# Nanobody mutations against a response regulatory domain

The target is a response regulatory domain-containing protein: MNLYILEDSVLIQNRLIRLVEEVPGMHVLGVASDMGSAYQALLGNDADALILDIQLADGNGLQLLKNIKQSKPGIKVVVLTNHVTEDNRLHAMRAGADGFLDKSTDFSLLQDYLLRWQQPDSNHQIN

The starting nanobody, numbered sequentially along its chain: QVQLVESGGGLVQAGDSLRLACAASGITFSSSSMGWFRQAPGKEREYIARILPGDDRTYYADSVKGRYTISRDNAKNTAYLQMNSLKPEDTANYYCAALVYEELEGYTNGKWYWGQGTQVTVSS

Predicted structure:
């Protein structure tokens, strides 16, 4: 299962890479620090999943979520952000997010989402 | 031009061992993630093992854990899969794969490259 990361903090990027790589069958295709670069990479790669921060220097990551769900409707997306509001959660879930996690409290829950997506009976566990 | 060439497949008996090799060219091998996948007839391709660049950390699927060992030789640009205690259900076409990273302006992007496969057949 191939995963891409959109996160502007290098420290958080490195922590996310470590967490993802610990899950058997998960592979990090790369990281981007801005929405434009992430969109370009995602259109040109085989990512099955995306970790997405919505507070980015170049805009609101929810617009990317909407765009990428249209281009790759099977992609799994978990939003991981410090800006946890009910409004952001609702907008993310309506845009097709498969999870919404708080960076400060829910970091460990990320692996639980990844493990569920790799269920042995899933047609999407290949790669 | 990227090429991954598998070798070492064949017909063996249950309980036997085999060693697969994957010779890579056209990539920066030491900074690439190497992996092995397999596909049995009528089934989807299954992840089995990977070895990361740098510290050579290894990971295995539960179906092969304890029986298979992945390794790499950066001087020869070659990855290996040692398969022990083979079972008939291990019969498959085995694919070497490389995840090769490009660093671009402020981001990275990885691309998978695949070998053509080598057949392993385990008879009972």
């Amino acid at each position: 299962m191939n995963l891409y990361i959109l996160e502007d903090s290098v420290l958080i990027q490195n922590r996310l890479i470590r967490l993802v790589e610990e899950v058997p069958g998960m592979h990090v295709l790369g990281v981007a620090s801005d929405m434009g670069s992430a969109y370009q990479a995602l259109l040109g790669n085989d990512a099955d999943a995306l970790i997405l921060d919505i507070q980015l220097a170049d805009g609101n990551g929810l617009q990317l979520l909407k765009n990428i769900k249209q281009s790759k409707p099977g992609i799994k997306v978990v939003v991981l952000t410090n800006h946890v509001t009910e409004d952001n959660r609702l907008h993310a879930m309506r845009a097709g997010a498969d999870g919404f996690l708080d960076k400060s409290t829910d970091f460990s829950l990320l692996q639980d989402y990844l493990l569920r997506w790799q269920q042995p009976d899933s047609n999407h566990q290949i790669n | 031009q990227v090429q991954l060439v598998e070798s070492g497949g064949g017909l063996v008996q249950a309980g036997d061992s085999l060693r697969l090799a994957c010779a890579a060219s056209g990539i920066t091998f030491s900074s690439s993630s190497m992996g092995w996948f397999r596909q049995a007839p009528g089934k989807e391709r299954e992840y089995i093992a990977r070895i990361l660049p740098g510290d050579d950390r290894t990971y295995y699927a539960d179906s092969v854990k304890g029986r298979y060992t992945i390794s790499r030789d950066n001087a020869k640009n070659t990855a290996y899969l040692q398969m022990n205690s083979l079972k008939p259900e291990d019969t498959a076409n085995y694919y070497c794969a490389a995840l090769v990273y490009e660093e671009l302006e402020g981001y990275t992007n990885g691309k998978w490259y695949w070998g053509q496969g080598t057949q392993v057949t385990v008879s009972s």

All structures and effects on binding here are computed predictions, presumably reasonable but not measured.

## CDR3 and the target's Val28 to Ser33

Q: The starting nanobody has no reliable modelled pose, so its CDR3 residue Gly106 has no assignable contacts. What does G106H do?

A: It gives a better predicted binder, which becomes the running best. The backbone of His106 hydrogen-bonds to the target's Ser33. Since these bonds use the main chain, the gain may come from restraining a flexible loop.

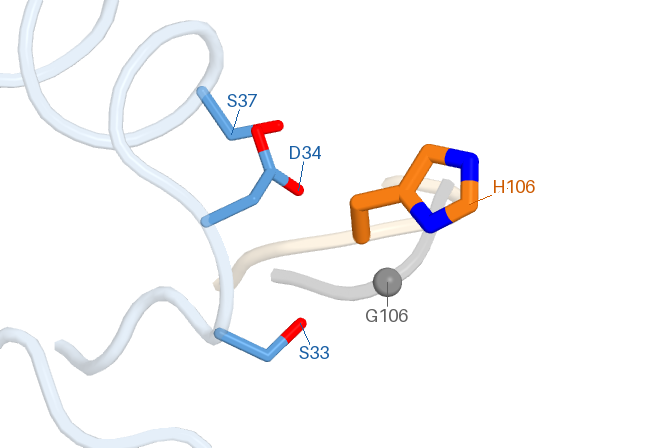
G106H near target Ser33, Asp34 and Ser37, with the old side chain gray, the new one orange and target residues blue. Throughout, dashed lines are the polar contacts of just the one model drawn; the discussion ignores those that don't recur across predictions.

Q: In CDR3, Leu99 grazes the target's Val28 and Leu29, and Gly110 shares a backbone hydrogen bond with Leu29. What follows from L99M with G110E?

A: The variant is a far poorer predicted binder and is dropped. It has no dependable pose. A glutamate may crowd the backbone pairing at 110, but the two mutations cannot be judged separately.

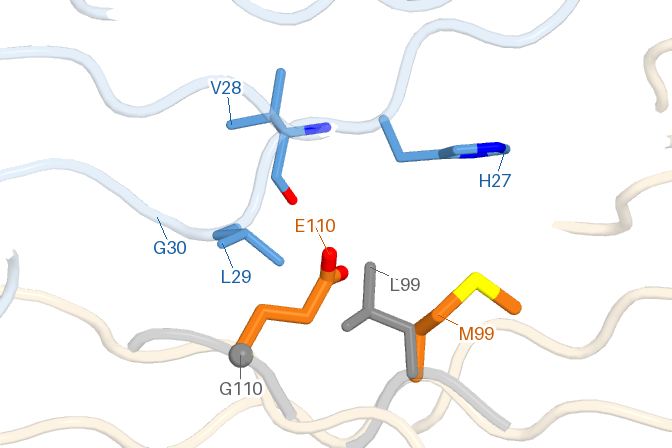
L99M and G110E overlaid on the earlier pose, beside target His27 to Gly30.

## CDR2 and CDR3, from the target's Glu21 to Val31

Q: Tyr59 in CDR2 rests against the target's Glu21 and Glu22. How does Y59N fare?

A: A far better predicted binder results, and it becomes the running best. Asn59 lies against the target's Pro24. The nanobody's Arg50 gains a hydrogen bond to the Glu21 backbone, and its Leu99 and Tyr101 settle on Leu29, although His106 loses its backbone pairing with Ser33. Removing the bulky ring probably lets the nanobody seat differently.

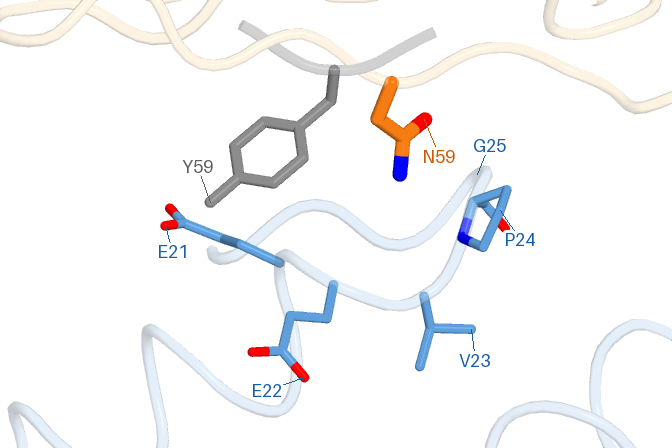
Y59N beside target Glu21 to Gly25.

Q: The nanobody's Gly110 still pairs with the backbone of the target's Leu29. What about G110T alone?

A: This is a far poorer predicted binder, with no trustworthy pose, so glycine stays. The site may need glycine's small size or its freedom to adopt backbone angles that other residues resist.

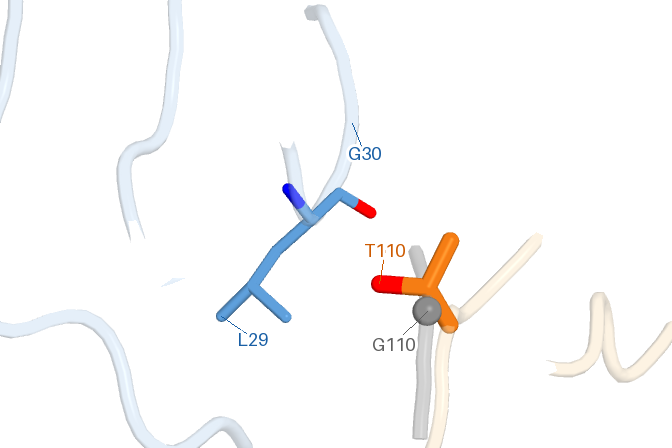
G110T overlaid on the earlier pose, beside target Leu29 and Gly30.

Q: Arg57 in CDR2 forms a salt bridge with the target's Glu21, while Tyr101 in CDR3 hydrogen-bonds to the Val28 backbone and leans on Leu29. What do R57H and Y101R do together?

A: Predicted binding is about unchanged, and the running best stands. His57 makes no lasting contact, while Arg101 bridges to Glu21 and keeps the Val28 bond. The nanobody's Asn109 gains contact with Ala41 as its Leu99 leaves Leu29. The salt bridge has changed hands, so gains and losses may cancel.

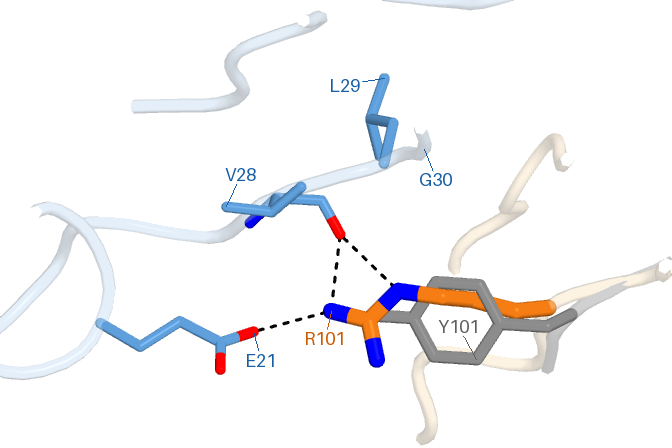
Y101R with target Glu21, Val28, Leu29 and Gly30.

Q: Arg50 in CDR2 hydrogen-bonds to the backbones of the target's Glu21 and Met26 and touches His27. Thr108 in CDR3 bonds to Tyr4 and the Val31 backbone. How does R50Y with T108A turn out?

A: The pair makes a far poorer predicted binder and is discarded. No convincing pose remains. Tyrosine lacks arginine's charge and flexible reach, and alanine lacks threonine's hydroxyl, so either change could be responsible.

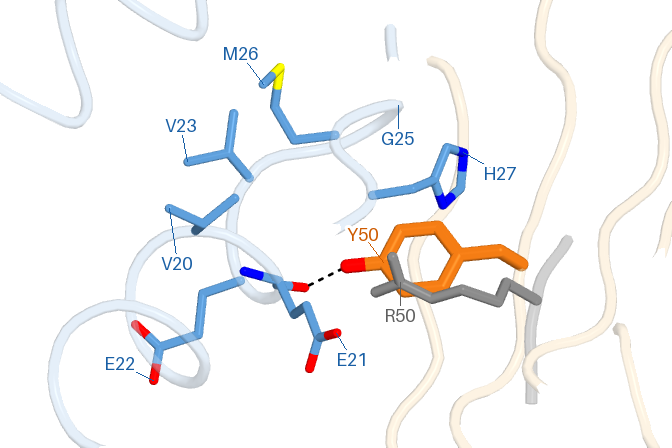
R50Y among target Glu21, Met26, His27 and their neighbours.

Q: The nanobody's Tyr101 bonds to the target's Val28 backbone and lies on Leu29. What is the effect of Y101G?

A: The variant is rejected as a far poorer predicted binder. Its pose cannot be placed with confidence. Tyrosine and arginine can both donate a side-chain hydrogen bond to Val28, whereas glycine cannot, and it may also loosen the loop.

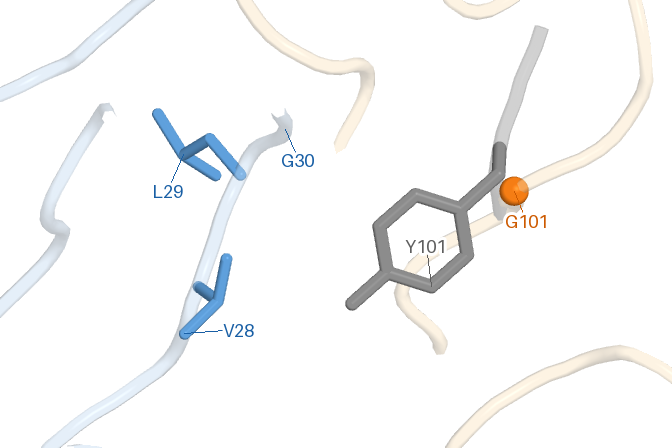
Y101G overlaid on the earlier pose, beside target Val28, Leu29 and Gly30.

## The loops around the target's Glu21 and Ala32

Q: In CDR3, Tyr101 touches the target's Val28 and Leu29, and Tyr107 spreads over Ala32, Ser37, Gln40 and Ala41. What comes of Y101R with Y107S?

A: They yield a better predicted binder, and both enter the running best. Arg101 again reaches Glu21 and Val28, while Ser107 touches only Ala32. The nanobody's His106 regains its backbone pairing with Ser33, Asn109 meets Ala41, and Leu99 leaves Leu29. A smaller residue at 107 may let the loop lie closer, though neither mutation is tested alone.

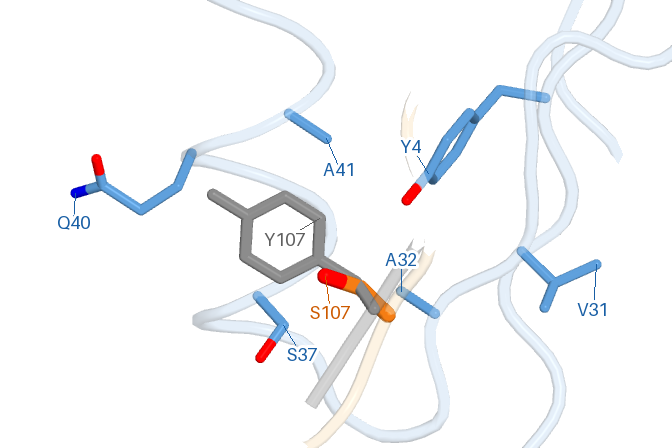
Y107S near target Ala32, Ser37, Gln40 and Ala41.

Q: In CDR2, Arg50 bonds to the backbones of the target's Glu21 and Met26. Arg57 forms a salt bridge with Glu21 but sits near the target's like-charged Arg18. What do R50K and R57Y bring?

A: The result is a better predicted binder, carried forward as the running best. Lys50 keeps the backbone bonds and adds a salt bridge with Glu21 and a hydrogen bond to His27. Tyr57 rests on Glu22, while the nanobody's Asn59 loses a bond to the Glu21 backbone. A better-placed charge at 50, relief of repulsion at 57, or both could explain the gain.

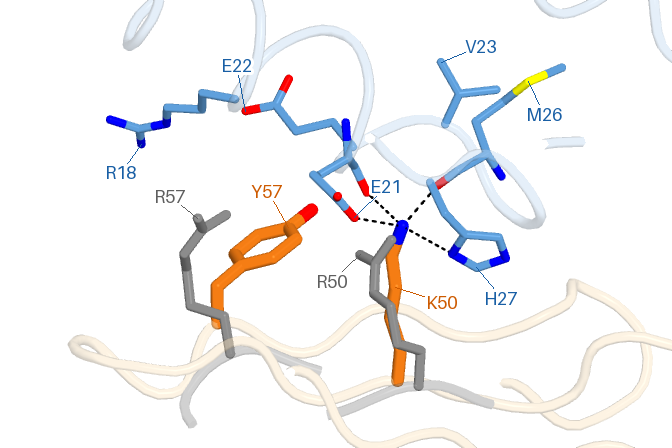
R50K and R57Y with target Arg18, Glu21, Glu22, Met26 and His27.

Q: Thr108 in CDR3 hydrogen-bonds to the target's Tyr4 and Val31, and Gly110 pairs with Leu29. How do T108Y and G110M perform?

A: Together they make a far poorer predicted binder and are not kept. Tyr108 lies on Ile17 and Val31, and Met110 on Val28 and Leu29, with both backbone pairings intact. However, the Tyr4 bond disappears, and the nanobody's Arg101 loses Glu21 and Val28. The added bulk seems to displace polar contacts that the new packing cannot replace.

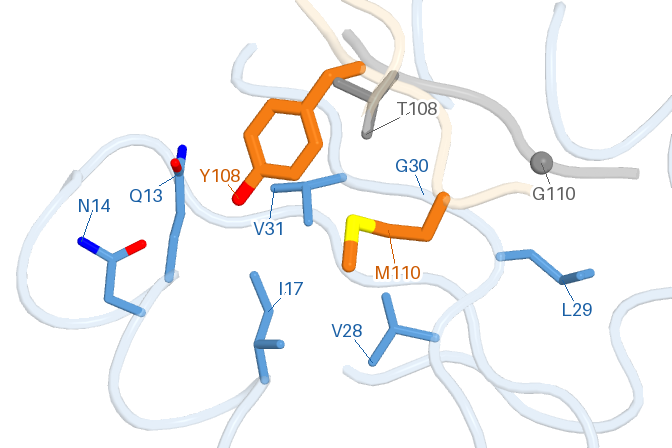
T108Y and G110M near target Ile17, Val28, Leu29 and Val31.

Q: Ser107 in CDR3 sits against the target's Ala32. What happens with S107D?

A: A far poorer predicted binder emerges, so serine stays. Asp107 still touches Ala32, and the contacts do not explain the drop. One possibility is that a negative charge is costly against this nonpolar residue, close to the target's Asp34.

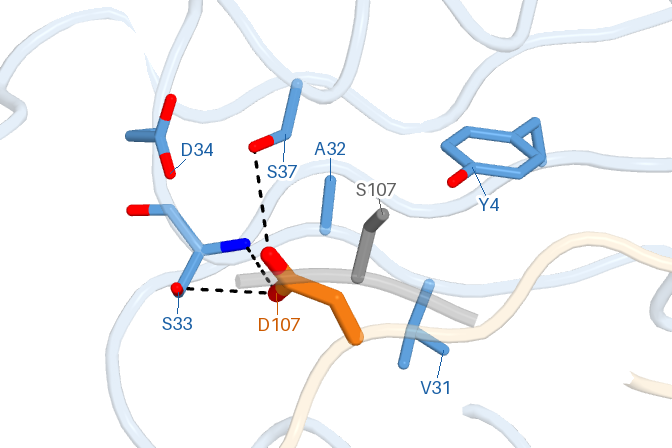
S107D near target Ala32, Ser33, Asp34 and Ser37.

Q: The nanobody's Gly110 contacts the target through its backbone bond with Leu29. Where does G110K lead?

A: It leads to a poorer predicted binder and is set aside. Lys110 keeps that bond and leans on Leu29, but the nanobody's Arg101 loses Glu21 and Val28, and His106 loses its backbone pairing with Ser33. As with threonine, a side chain here seems to disturb the fit of the wider loop.

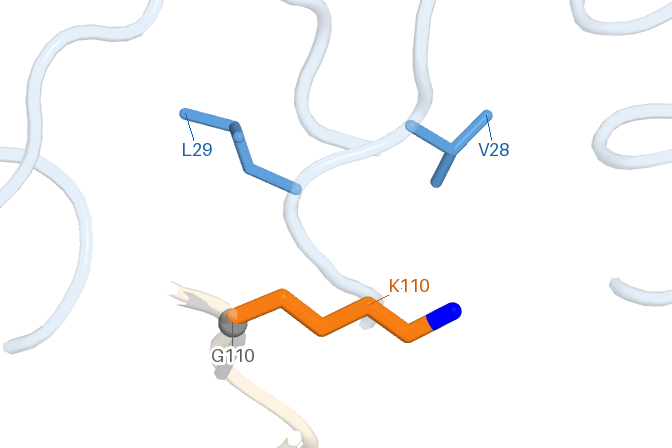
G110K beside target Val28 and Leu29.

Q: Lys50 in CDR2 engages the target's Glu21, Met26 and His27, while Gly110 in CDR3 pairs with Leu29. What is the result of K50Y with G110N?

A: This variant is a far poorer predicted binder, without a reliable pose, and the running best is unchanged. Losing lysine's polar network could be to blame, but replacing Gly110 is harmful even alone, so the cost of Tyr50 remains uncertain.

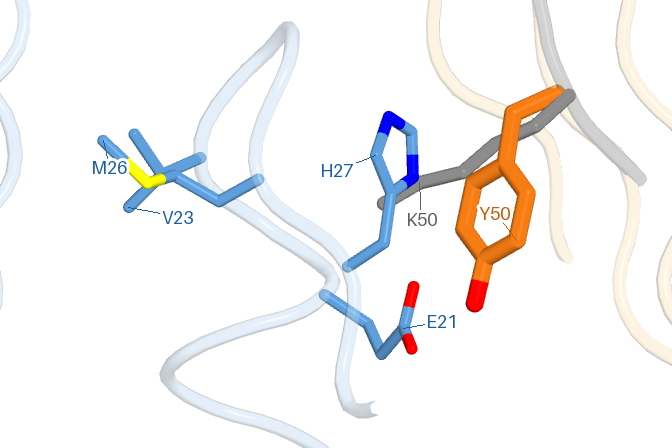
K50Y overlaid on the earlier pose, with target Glu21, Val23, Met26 and His27.

## Around the target's Pro24, Ser33 and Asn45

Q: Asn59 in CDR2 hydrogen-bonds to the target's Glu22 backbone and touches Pro24. What does N59Q change?

A: It is about as good a predicted binder, and Asn59 is retained. Gln59 keeps the Pro24 contact without the hydrogen bond, which suggests that this bond contributes little.

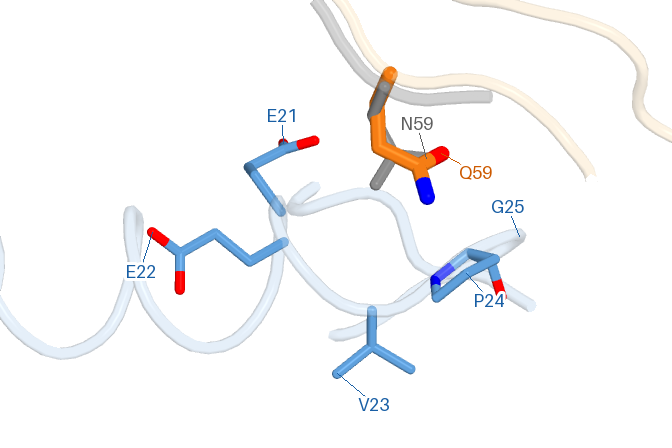
N59Q beside target Glu21 to Gly25.

Q: In CDR3, His106 bonds through its backbone to the target's Ser33, while Asn109 touches Ala41 and hydrogen-bonds to Asn45. How does H106V with N109Y compare?

A: It is a poorer predicted binder and is passed over. Val106 keeps only the backbone-to-backbone link with Ser33. Tyr109 covers Ala41, Gly44 and Asn45, bonding to the Gly44 backbone in place of Asn45. The altered hydrogen bonds may outweigh the broader packing, but neither mutation can be singled out.

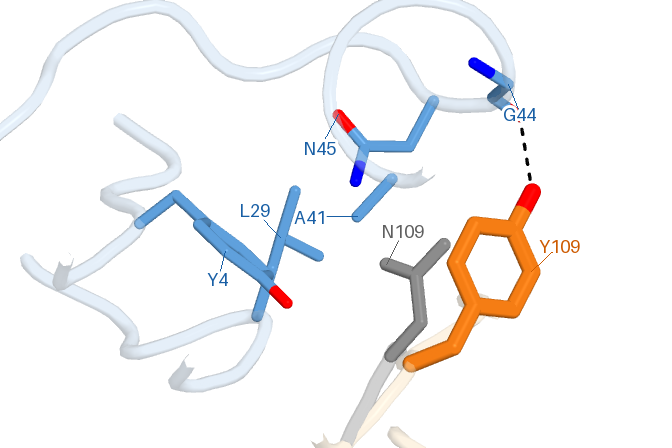
N109Y near target Ala41, Gly44 and Asn45.

Q: The nanobody's Ser107 rests on the target's Ala32. How does S107G turn out?

A: Predicted binding hardly moves, and serine remains. Gly107 only brushes Val31 and Ala32, while the neighbouring His106 gains contact with the target's Asp34 and a backbone bond to Ser37. The serine side chain appears dispensable, perhaps because these contacts compensate.

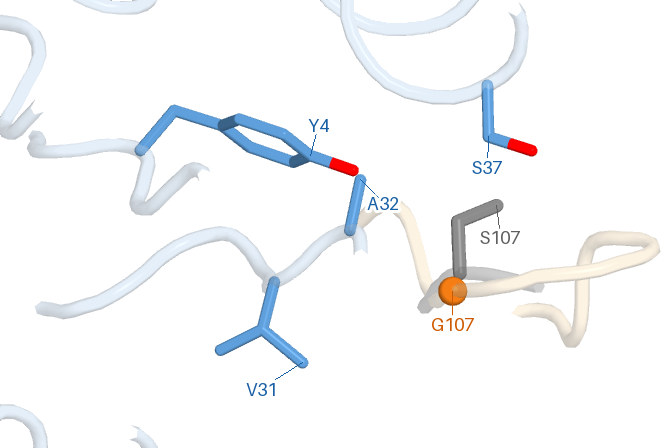
S107G near target Tyr4, Val31, Ala32 and Ser37.

Q: The nanobody's Asn59 bonds to the target's Glu22 backbone and lies on Pro24. What does N59S do?

A: The variant is neither a clearly better nor a clearly poorer predicted binder, so Asn59 stays. Ser59 only skims Glu21 and Pro24. With asparagine, glutamine and serine performing alike, the earlier gain probably came from removing tyrosine.

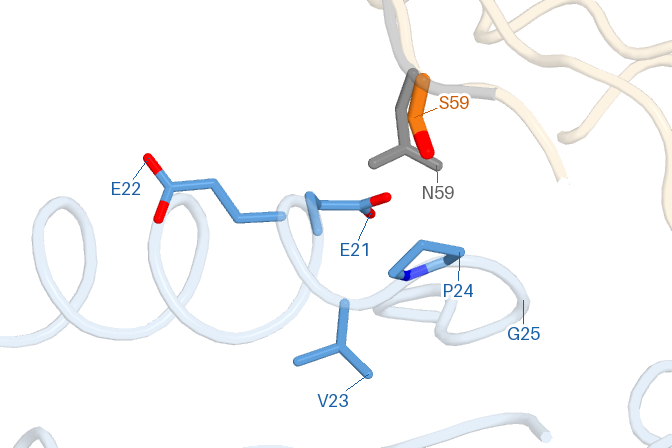
N59S beside target Glu21 to Gly25.

## What this target wants from a binder

The overall best design carries R50K, R57Y, Y59N, Y101R, G106H and Y107S. It has a confidently modelled interface and is a far better predicted binder than the start.

Its sequence is: QVQLVESGGGLVQAGDSLRLACAASGITFSSSSMGWFRQAPGKEREYIAKILPGDDYTNYADSVKGRYTISRDNAKNTAYLQMNSLKPEDTANYYCAALVREELEHSTNGKWYWGQGTQVTVSS

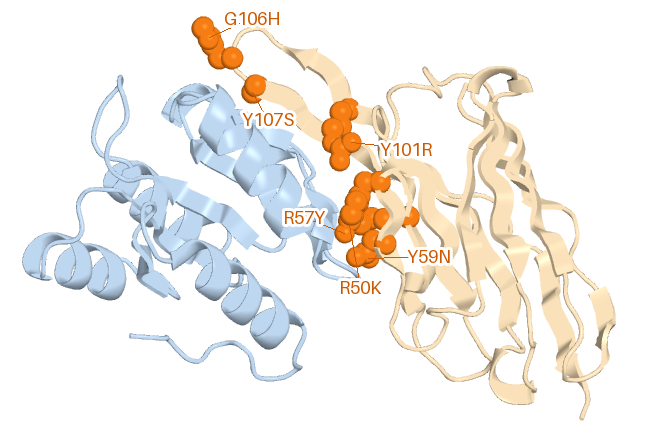
The whole final complex, with the target pale blue, the nanobody pale orange and side chains that differ from the start as orange spheres.

The predictions favor a CDR3 that runs along the target's backbone, with His106 paired to Ser33, Thr108 to Val31 and Gly110 to Leu29. They favor glycine at 110 and a small, uncharged residue at 107. Thr108 and Asn109 supply polar side chains, though neither is changed in isolation.

Around the target's Glu21, the predictions favor positive hydrogen-bond donors: Lys50, which also reaches Met26 and His27, and Arg101, which also reaches Val28. Neutral Tyr57 fits against Glu22, and position 59 accepts a modest polar side chain near Pro24. The nanobody's Tyr47, Leu52 and Trp112 add packing around Pro24, Glu21 and His27 respectively, but are untested.

The predictions argue against any of the tested side chains at 110, aspartate at 107, glycine at 101 and tyrosine at 59. Tyrosine at 50, 108 or 109 is also suspect, though each appears only alongside another mutation. Across these variants, extra packing does not make up for disturbed hydrogen bonds and salt bridges.